Student: How can a nanobody grip a surface where greasy leucine, methionine and phenylalanine side chains lie among charged ones? That is the problem at this site on a Bacteroidota membrane protein, whose sequence may represent just one domain.

Target: MKTQDPIKTIMTAQVYTVQEDGDLHEVIHMFKKHKIRHVPVLKGKQLVGMISRTDINRLSFGALFENQQGTDETVLEMLSINEVMTSKIKVAQATQSIHEVAHIFTTEKFHTLPVVEDGNLVGIVSTTDVILYFLGKP

Starting nanobody: DVQLVESGGGLVQPGGSLRLSCAASESSISGYAIAWYRQGPGEQRELVAVINSKGKTIYADSVKGRFTISRDNAKNMVYLLMSNLRPEDTAVYYCNRLLHGPWGQGTQVTVSS

Structure prediction before any mutation:
Amino acid sequence: MKTQDPIKTIMTAQVYTVQEDGDLHEVIHMFKKHKIRHVPVLKGKQLVGMISRTDINRLSFGALFENQQGTDETVLEMLSINEVMTSKIKVAQATQSIHEVAHIFTTEKFHTLPVVEDGNLVGIVSTTDVILYFLGKP
Amino acid sequence: DVQLVESGGGLVQPGGSLRLSCAASESSISGYAIAWYRQGPGEQRELVAVINSKGKTIYADSVKGRFTISRDNAKNMVYLLMSNLRPEDTAVYYCNRLLHGPWGQGTQVTVSS
Repeated sequence: MKTQDPIKTIMTAQVYTVQEDGDLHEVIHMFKKHKIRHVPVLKGKQLVGMISRTDINRLSFGALFENQQGTDETVLEMLSINEVMTSKIKVAQATQSIHEVAHIFTTEKFHTLPVVEDGNLVGIVSTTDVILYFLGKP
Repeated sequence: DVQLVESGGGLVQPGGSLRLSCAASESSISGYAIAWYRQGPGEQRELVAVINSKGKTIYADSVKGRFTISRDNAKNMVYLLMSNLRPEDTAVYYCNRLLHGPWGQGTQVTVSS
């Protein structure tokens, strides 16, 4: 019965974001400063993508360079947020039930969803948020 | 989304040159970083060269100075010019949007005397 509550009742409403024309160093700074793993990417107010710590790690893994010179910093300076981000993103509607969103997490590889309402980003929800809800925590 | 098809591979002697093409058919490549990868026999696919949306390039150390990646946004094409080819450059070459997208069939490059 309670699993029909809207996902917006458990989401994080204070969302840190970046603009698509921004610098990848800004994203890395946000990951460190706010201890987050995913950042929604906006064009103005429009949600256009998502970028993760894993995406950045794949760039800084050293796959482009066999030596120590010109590695992660050169790649980070060359590439923009919109060139690295996932632009085909799945979102949750703010009015979707917690049960519906939990089901999505059980069938997909990702653990975080941006939440939209009337086309605007209004939050972010994670598997942790859903687990805490089922454990009866506020 | 962006579908890319590789072509231009073939058999070439050591020291020779070859130009690979990467054609997008459905969507513009403007705004995307495009990469060439290769996979040799029994090896994992490795990144060879990247060109960003503004034309800046990065190369794997193994091909730096010998390979040139370029793009022609008006023709919706990306190229890989390979010079001074060596037997270890033998591989199937793939082009794709950096970090994303499904793999195409690739184009075989064989460097052999």

Tutor: It has to cover nonpolar patches without stranding the charges it buries. Every structure and outcome here comes from computation, with no assay behind it. Numbering runs sequentially along each chain rather than by an antibody scheme, and each candidate is compared with the incumbent, the best design so far.

Student: What does N52A do? In the binder's CDR2, N52 rests against target M78 and hydrogen-bonds to its backbone.

Tutor: The calculation is indifferent, so the incumbent stays. Alanine still touches M78, and the pose shifts, gaining a backbone hydrogen bond from binder A33 to target E83 but losing contacts with target V75 and E66. The asparagine's bond appears dispensable.

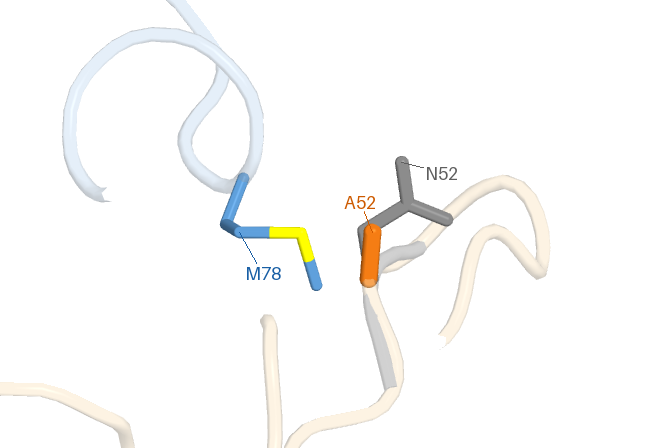
N52A beside target M78, with the old binder laid onto the new pose; close-ups show old side chains gray, new ones orange and target residues blue. In every panel, a dashed line is a polar contact in that particular model; only those that persist from model to model count as bonds in the text.

Student: And L98Q+L99G in CDR3? L98 touches target L59 and L79; L99 touches target R58 and L59, with a backbone hydrogen bond to that arginine.

Tutor: The predicted effect is neutral, and neither edit is kept. In a shifted pose, Q98 contacts target R58 and L59 and takes over the backbone bond, while G99 only grazes the arginine. That handover may offset the lost leucines.

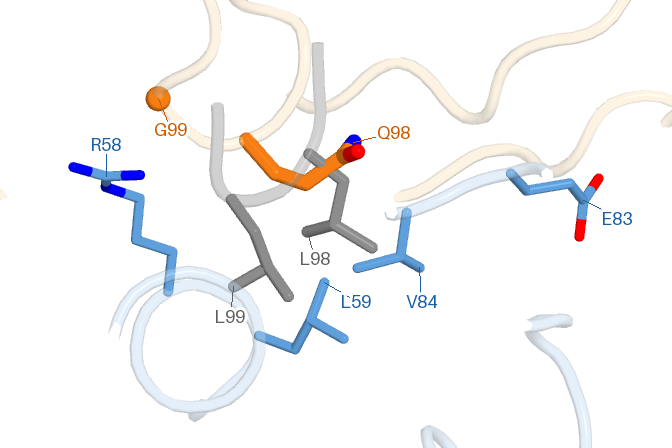
L98Q+L99G near target R58, L59, E83 and V84, with the old binder laid onto the new pose.

Student: What about A33L in CDR1, where alanine sits against target E83?

Tutor: It is predicted to bind worse and is dropped. No reliable pose emerges, but a branched, greasy side chain plausibly crowds the glutamate.

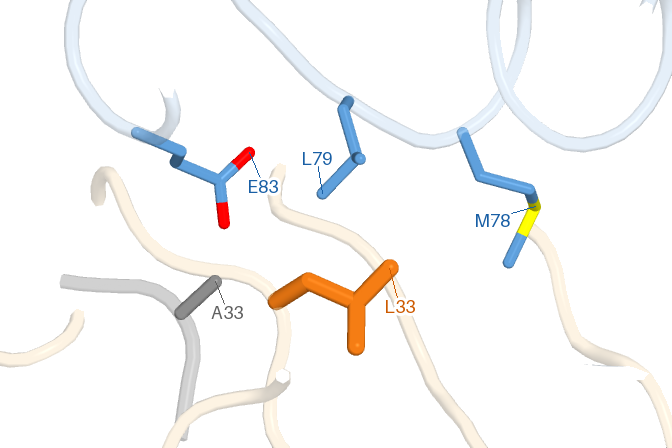
A33L with target M78, L79 and E83.

Student: V50Q+N52K changes two CDR2 residues that lie against target M78, one also bonded to its backbone. How does it fare?

Tutor: The calculation strongly disfavors it, leaving the pose uncertain. Longer polar side chains may suit the nonpolar methionine poorly, though the two effects cannot be separated.

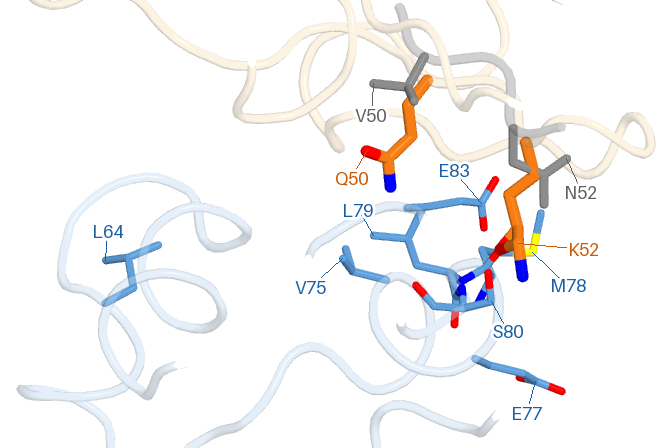
V50Q+N52K near target V75, E77, M78 and L79.

Student: And A33Y+N52H, putting rings where the binder meets target E83 and M78?

Tutor: Predicted binding is far worse, with no dependable placement. Crowding would fit both this and the earlier enlargements at these positions, although either ring could be responsible.

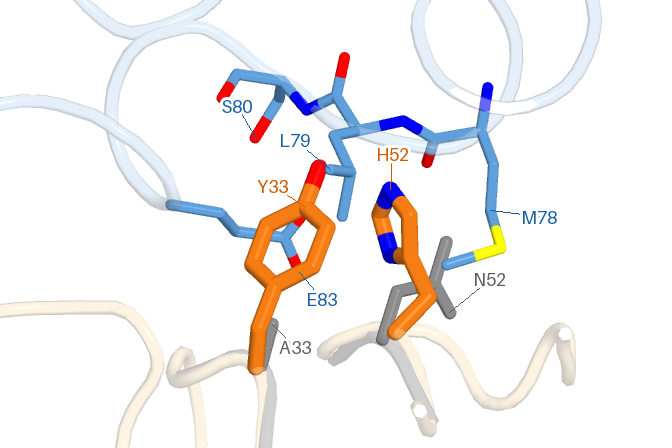
A33Y+N52H laid onto the earlier design's pose, near target M78, L79 and E83.

Student: The binder's K56, in CDR2, also leans on target M78. What happens with K56L?

Tutor: The prediction hardly moves, so lysine stays. Leucine keeps the contact, suggesting that lysine's hydrocarbon stem is what serves the methionine.

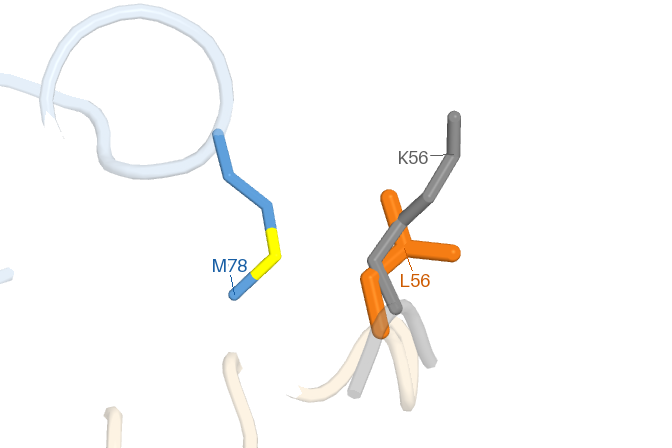
K56L beside target M78.

Student: How about L98N+H100I? L98 covers target L59 and L79, while H100 touches target M85 and T86 and hydrogen-bonds to the backbone of V84 and M85.

Tutor: This candidate is disfavored by the calculation, and its pose is unresolved. Isoleucine's side chain cannot hydrogen-bond, and asparagine offers less nonpolar surface than leucine; either might matter.

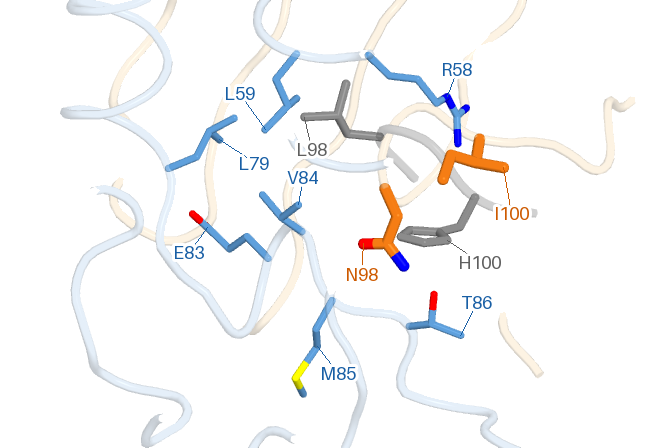
L98N+H100I laid onto the earlier design's pose, near target L59, L79, V84, M85 and T86.

Student: What of G31D+L98Q? In CDR1, G31 just brushes target E83, and L98 has those same leucine contacts.

Tutor: The predicted effect is negative, with no trustworthy pose. Aspartate might repel E83. However, Q98 was tolerated only alongside G99, so it could contribute too.

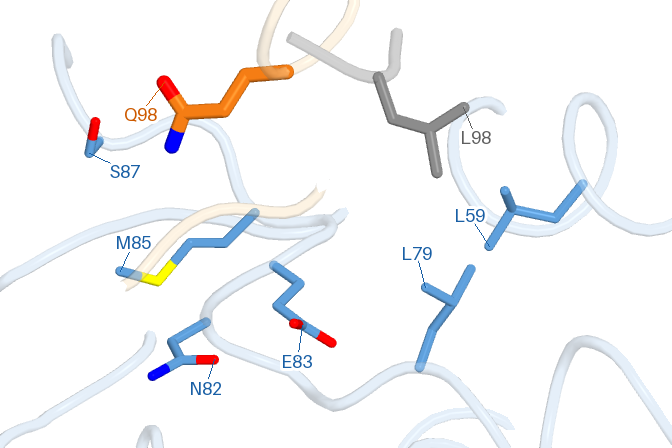
L98Q laid onto the earlier design's pose, near target L59, L79 and E83.

Student: And K56R+Y59R in CDR2? K56 rests on target M78, and Y59 scarcely reaches target L64.

Tutor: The pair is predicted to bind better and becomes the incumbent. Both arginines keep their predecessors' contacts, while binder I58 loses target F65 and binder D61 loses its bond to target E66. These changes don't explain the gain, and neither edit can take sole credit.

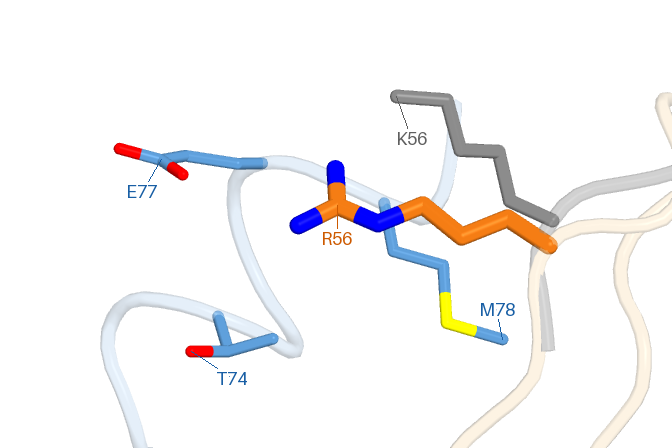
K56R near target T74, E77 and M78.

Student: What does L98F+L99H do? L98 lies against target L59 and L79, and L99 now against target D55, R58 and L59.

Tutor: Its predicted effect is strongly negative, and no convincing pose is found. Two rigid rings side by side may fit badly where the leucines could adjust.

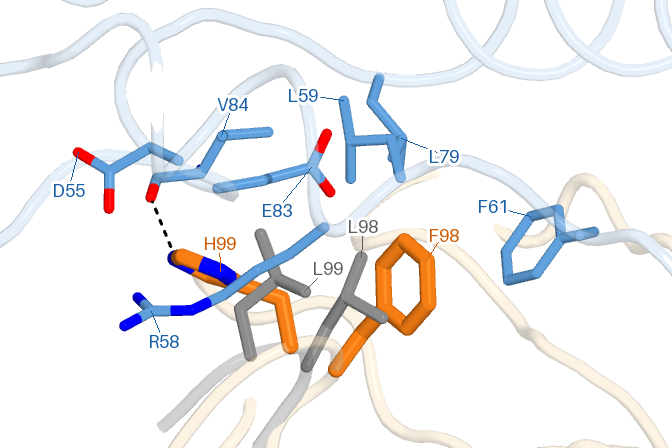
L98F+L99H near target D55, R58, L59 and L79.

Student: And I58R? This CDR2 isoleucine currently touches target T74, V75 and M78.

Tutor: The calculation favors it, so it joins the incumbent. The binder's new arginine lies against target F61, T74 and V75 and forms a salt bridge with D72. Its stem probably preserves nonpolar contact while its tip pairs with the acid. Meanwhile, binder L98 gains target V84, both CDR3 leucines leave target L59, and L99 also leaves D55.

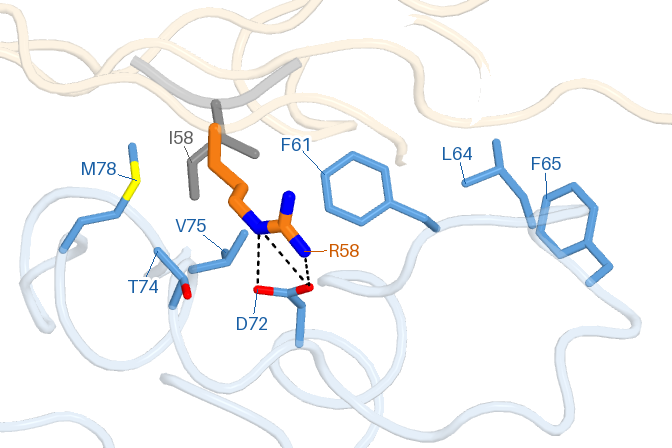
I58R near target F61, D72, T74, V75 and M78.

Student: How does S53N+L98Y compare? In CDR2, S53 hydrogen-bonds to target E83 through both backbone and side chain, and L98 touches target V84.

Tutor: Predicted binding is about level, and the incumbent stands. The pose is different, though: N53 bonds to the backbone of target D21, and Y98 meets target M78 and L79. The tie therefore says little about whether these residues suit the previous arrangement.

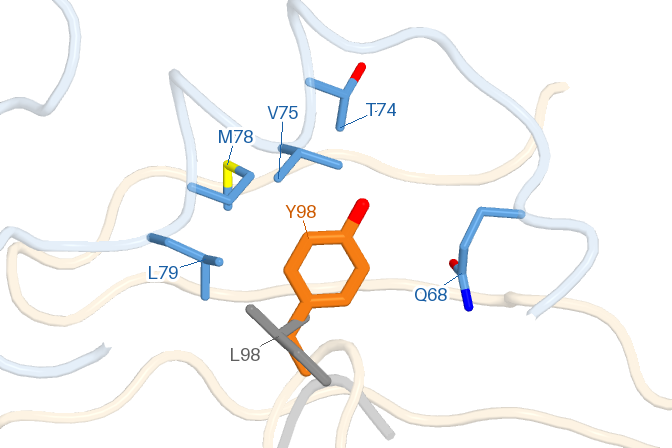
L98Y near target V75, M78 and L79, with the old binder laid onto the new pose.

Student: What about Y32N+I51W? Y32 in CDR1 only skims target E83, as I51 in CDR2 does target M78.

Tutor: It is predicted to bind much worse. Neither new residue holds a consistent target contact, binder R97 loses its bond to target M85's backbone, and L98 leaves target V84. Position 51 usually faces into the nanobody, so tryptophan may distort the loops, but that edit isn't isolated.

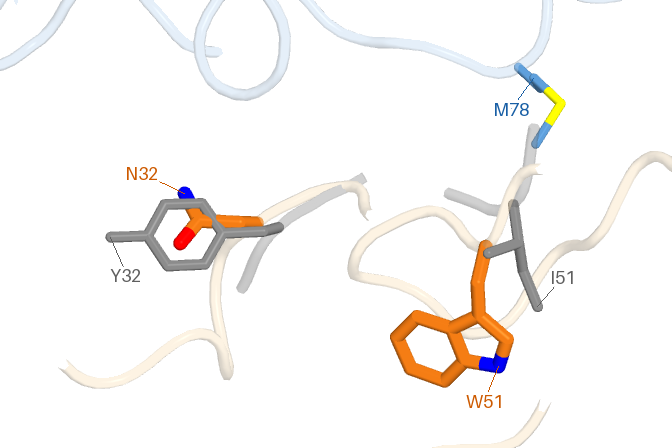
Y32N+I51W with target M78.

Student: And Y32F+R97G? Y32 has that glancing contact with target E83, while R97 in CDR3 hydrogen-bonds to target M85's backbone.

Tutor: The calculation heavily disfavors it. Neither replacement engages the target steadily, and the pose shifts. Despite some new nonpolar contacts, binder R58 loses target F61 and its D72 salt bridge. Removing R97 may release an anchor, though F32 could share the blame.

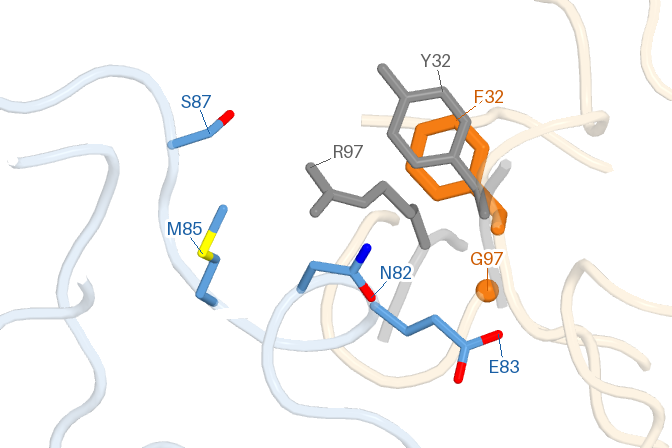
Y32F+R97G near target N82, E83 and M85.

Student: What happens with Y32D+L99G? Y32 skims target E83, and L99 rests on target R58.

Tutor: The predicted effect is positive, making this the incumbent. D32 and G99 only graze those same partners, but binder L98 regains target L59. Glycine may let the loop settle, although it brought no gain alongside Q98, and the aspartate's share is unknown.

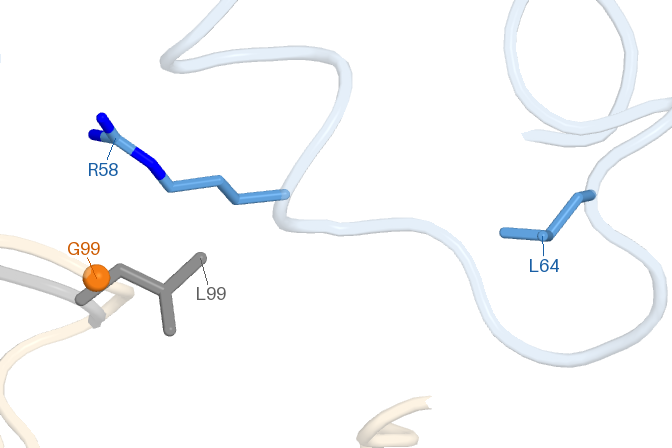
L99G near target R58 and L64.

Student: And A33D+I51W, where A33 sits against target E83 and I51 brushes target M78?

Tutor: Binding is predicted to be far worse, without a credible pose, so the pair is discarded. Aspartate would press a negative charge against the glutamate, and tryptophan may again disturb the fold.

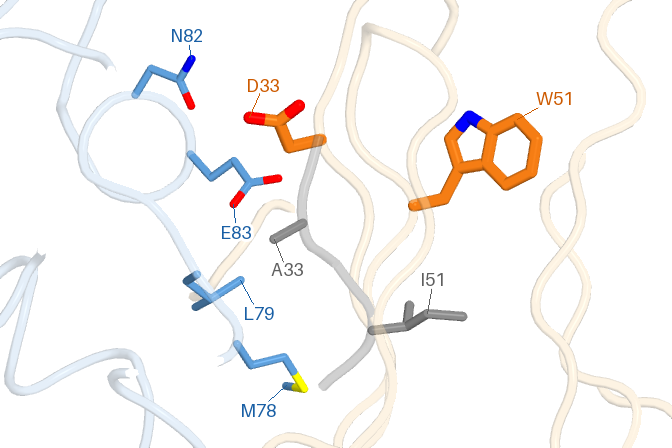
A33D+I51W near target M78, L79, N82 and E83.

Student: Which design comes out best overall?

Tutor: The one carrying Y32D+K56R+I58R+Y59R+L99G. It is predicted to bind far better than the start, with moderate confidence in its modelled interface.

Final nanobody: DVQLVESGGGLVQPGGSLRLSCAASESSISGDAIAWYRQGPGEQRELVAVINSKGRTRRADSVKGRFTISRDNAKNMVYLLMSNLRPEDTAVYYCNRLGHGPWGQGTQVTVSS

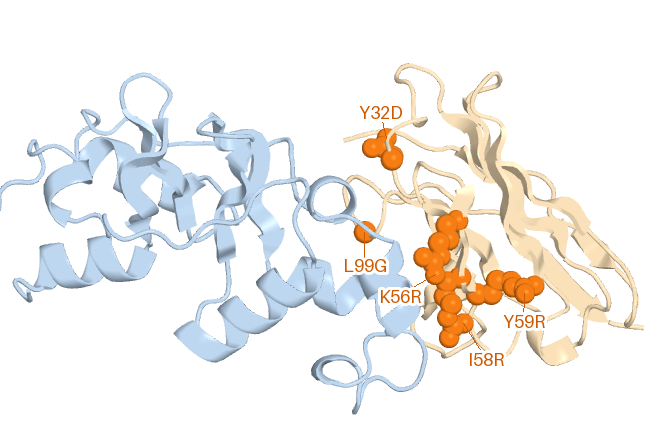
The final complex, with the target pale blue, the binder pale orange and side chains that differ from the start as orange spheres.

Student: So what does this target want from a binder?

Tutor: The predictions favor nonpolar contact bordered by matched charges. Binder V50, N52 and R56 gather around target M78, with R56 also salt-bridging to target E77 in the final model. Arginine at binder position 58, the only improvement traced to a single edit, covers target F61, T74 and V75 and pairs with D72. Framework residues L47 and A60 also meet that phenylalanine.

At target E83, the favored arrangement is a small binder A33 beside a hydrogen-bonding S53. In CDR3, R97 and H100 bond to the target backbone between N82 and M85, L98 covers target L59 and V84, and position 99 can do without a side chain.

The predictions argue against enlarging binder position 33. More tentatively, since these edits came in pairs, they discourage long polar residues at 50 and 52, tryptophan at 51, acids at 31 or 33, adjacent rings at 98 and 99, and giving up the hydrogen-bonding side chains of R97 or H100.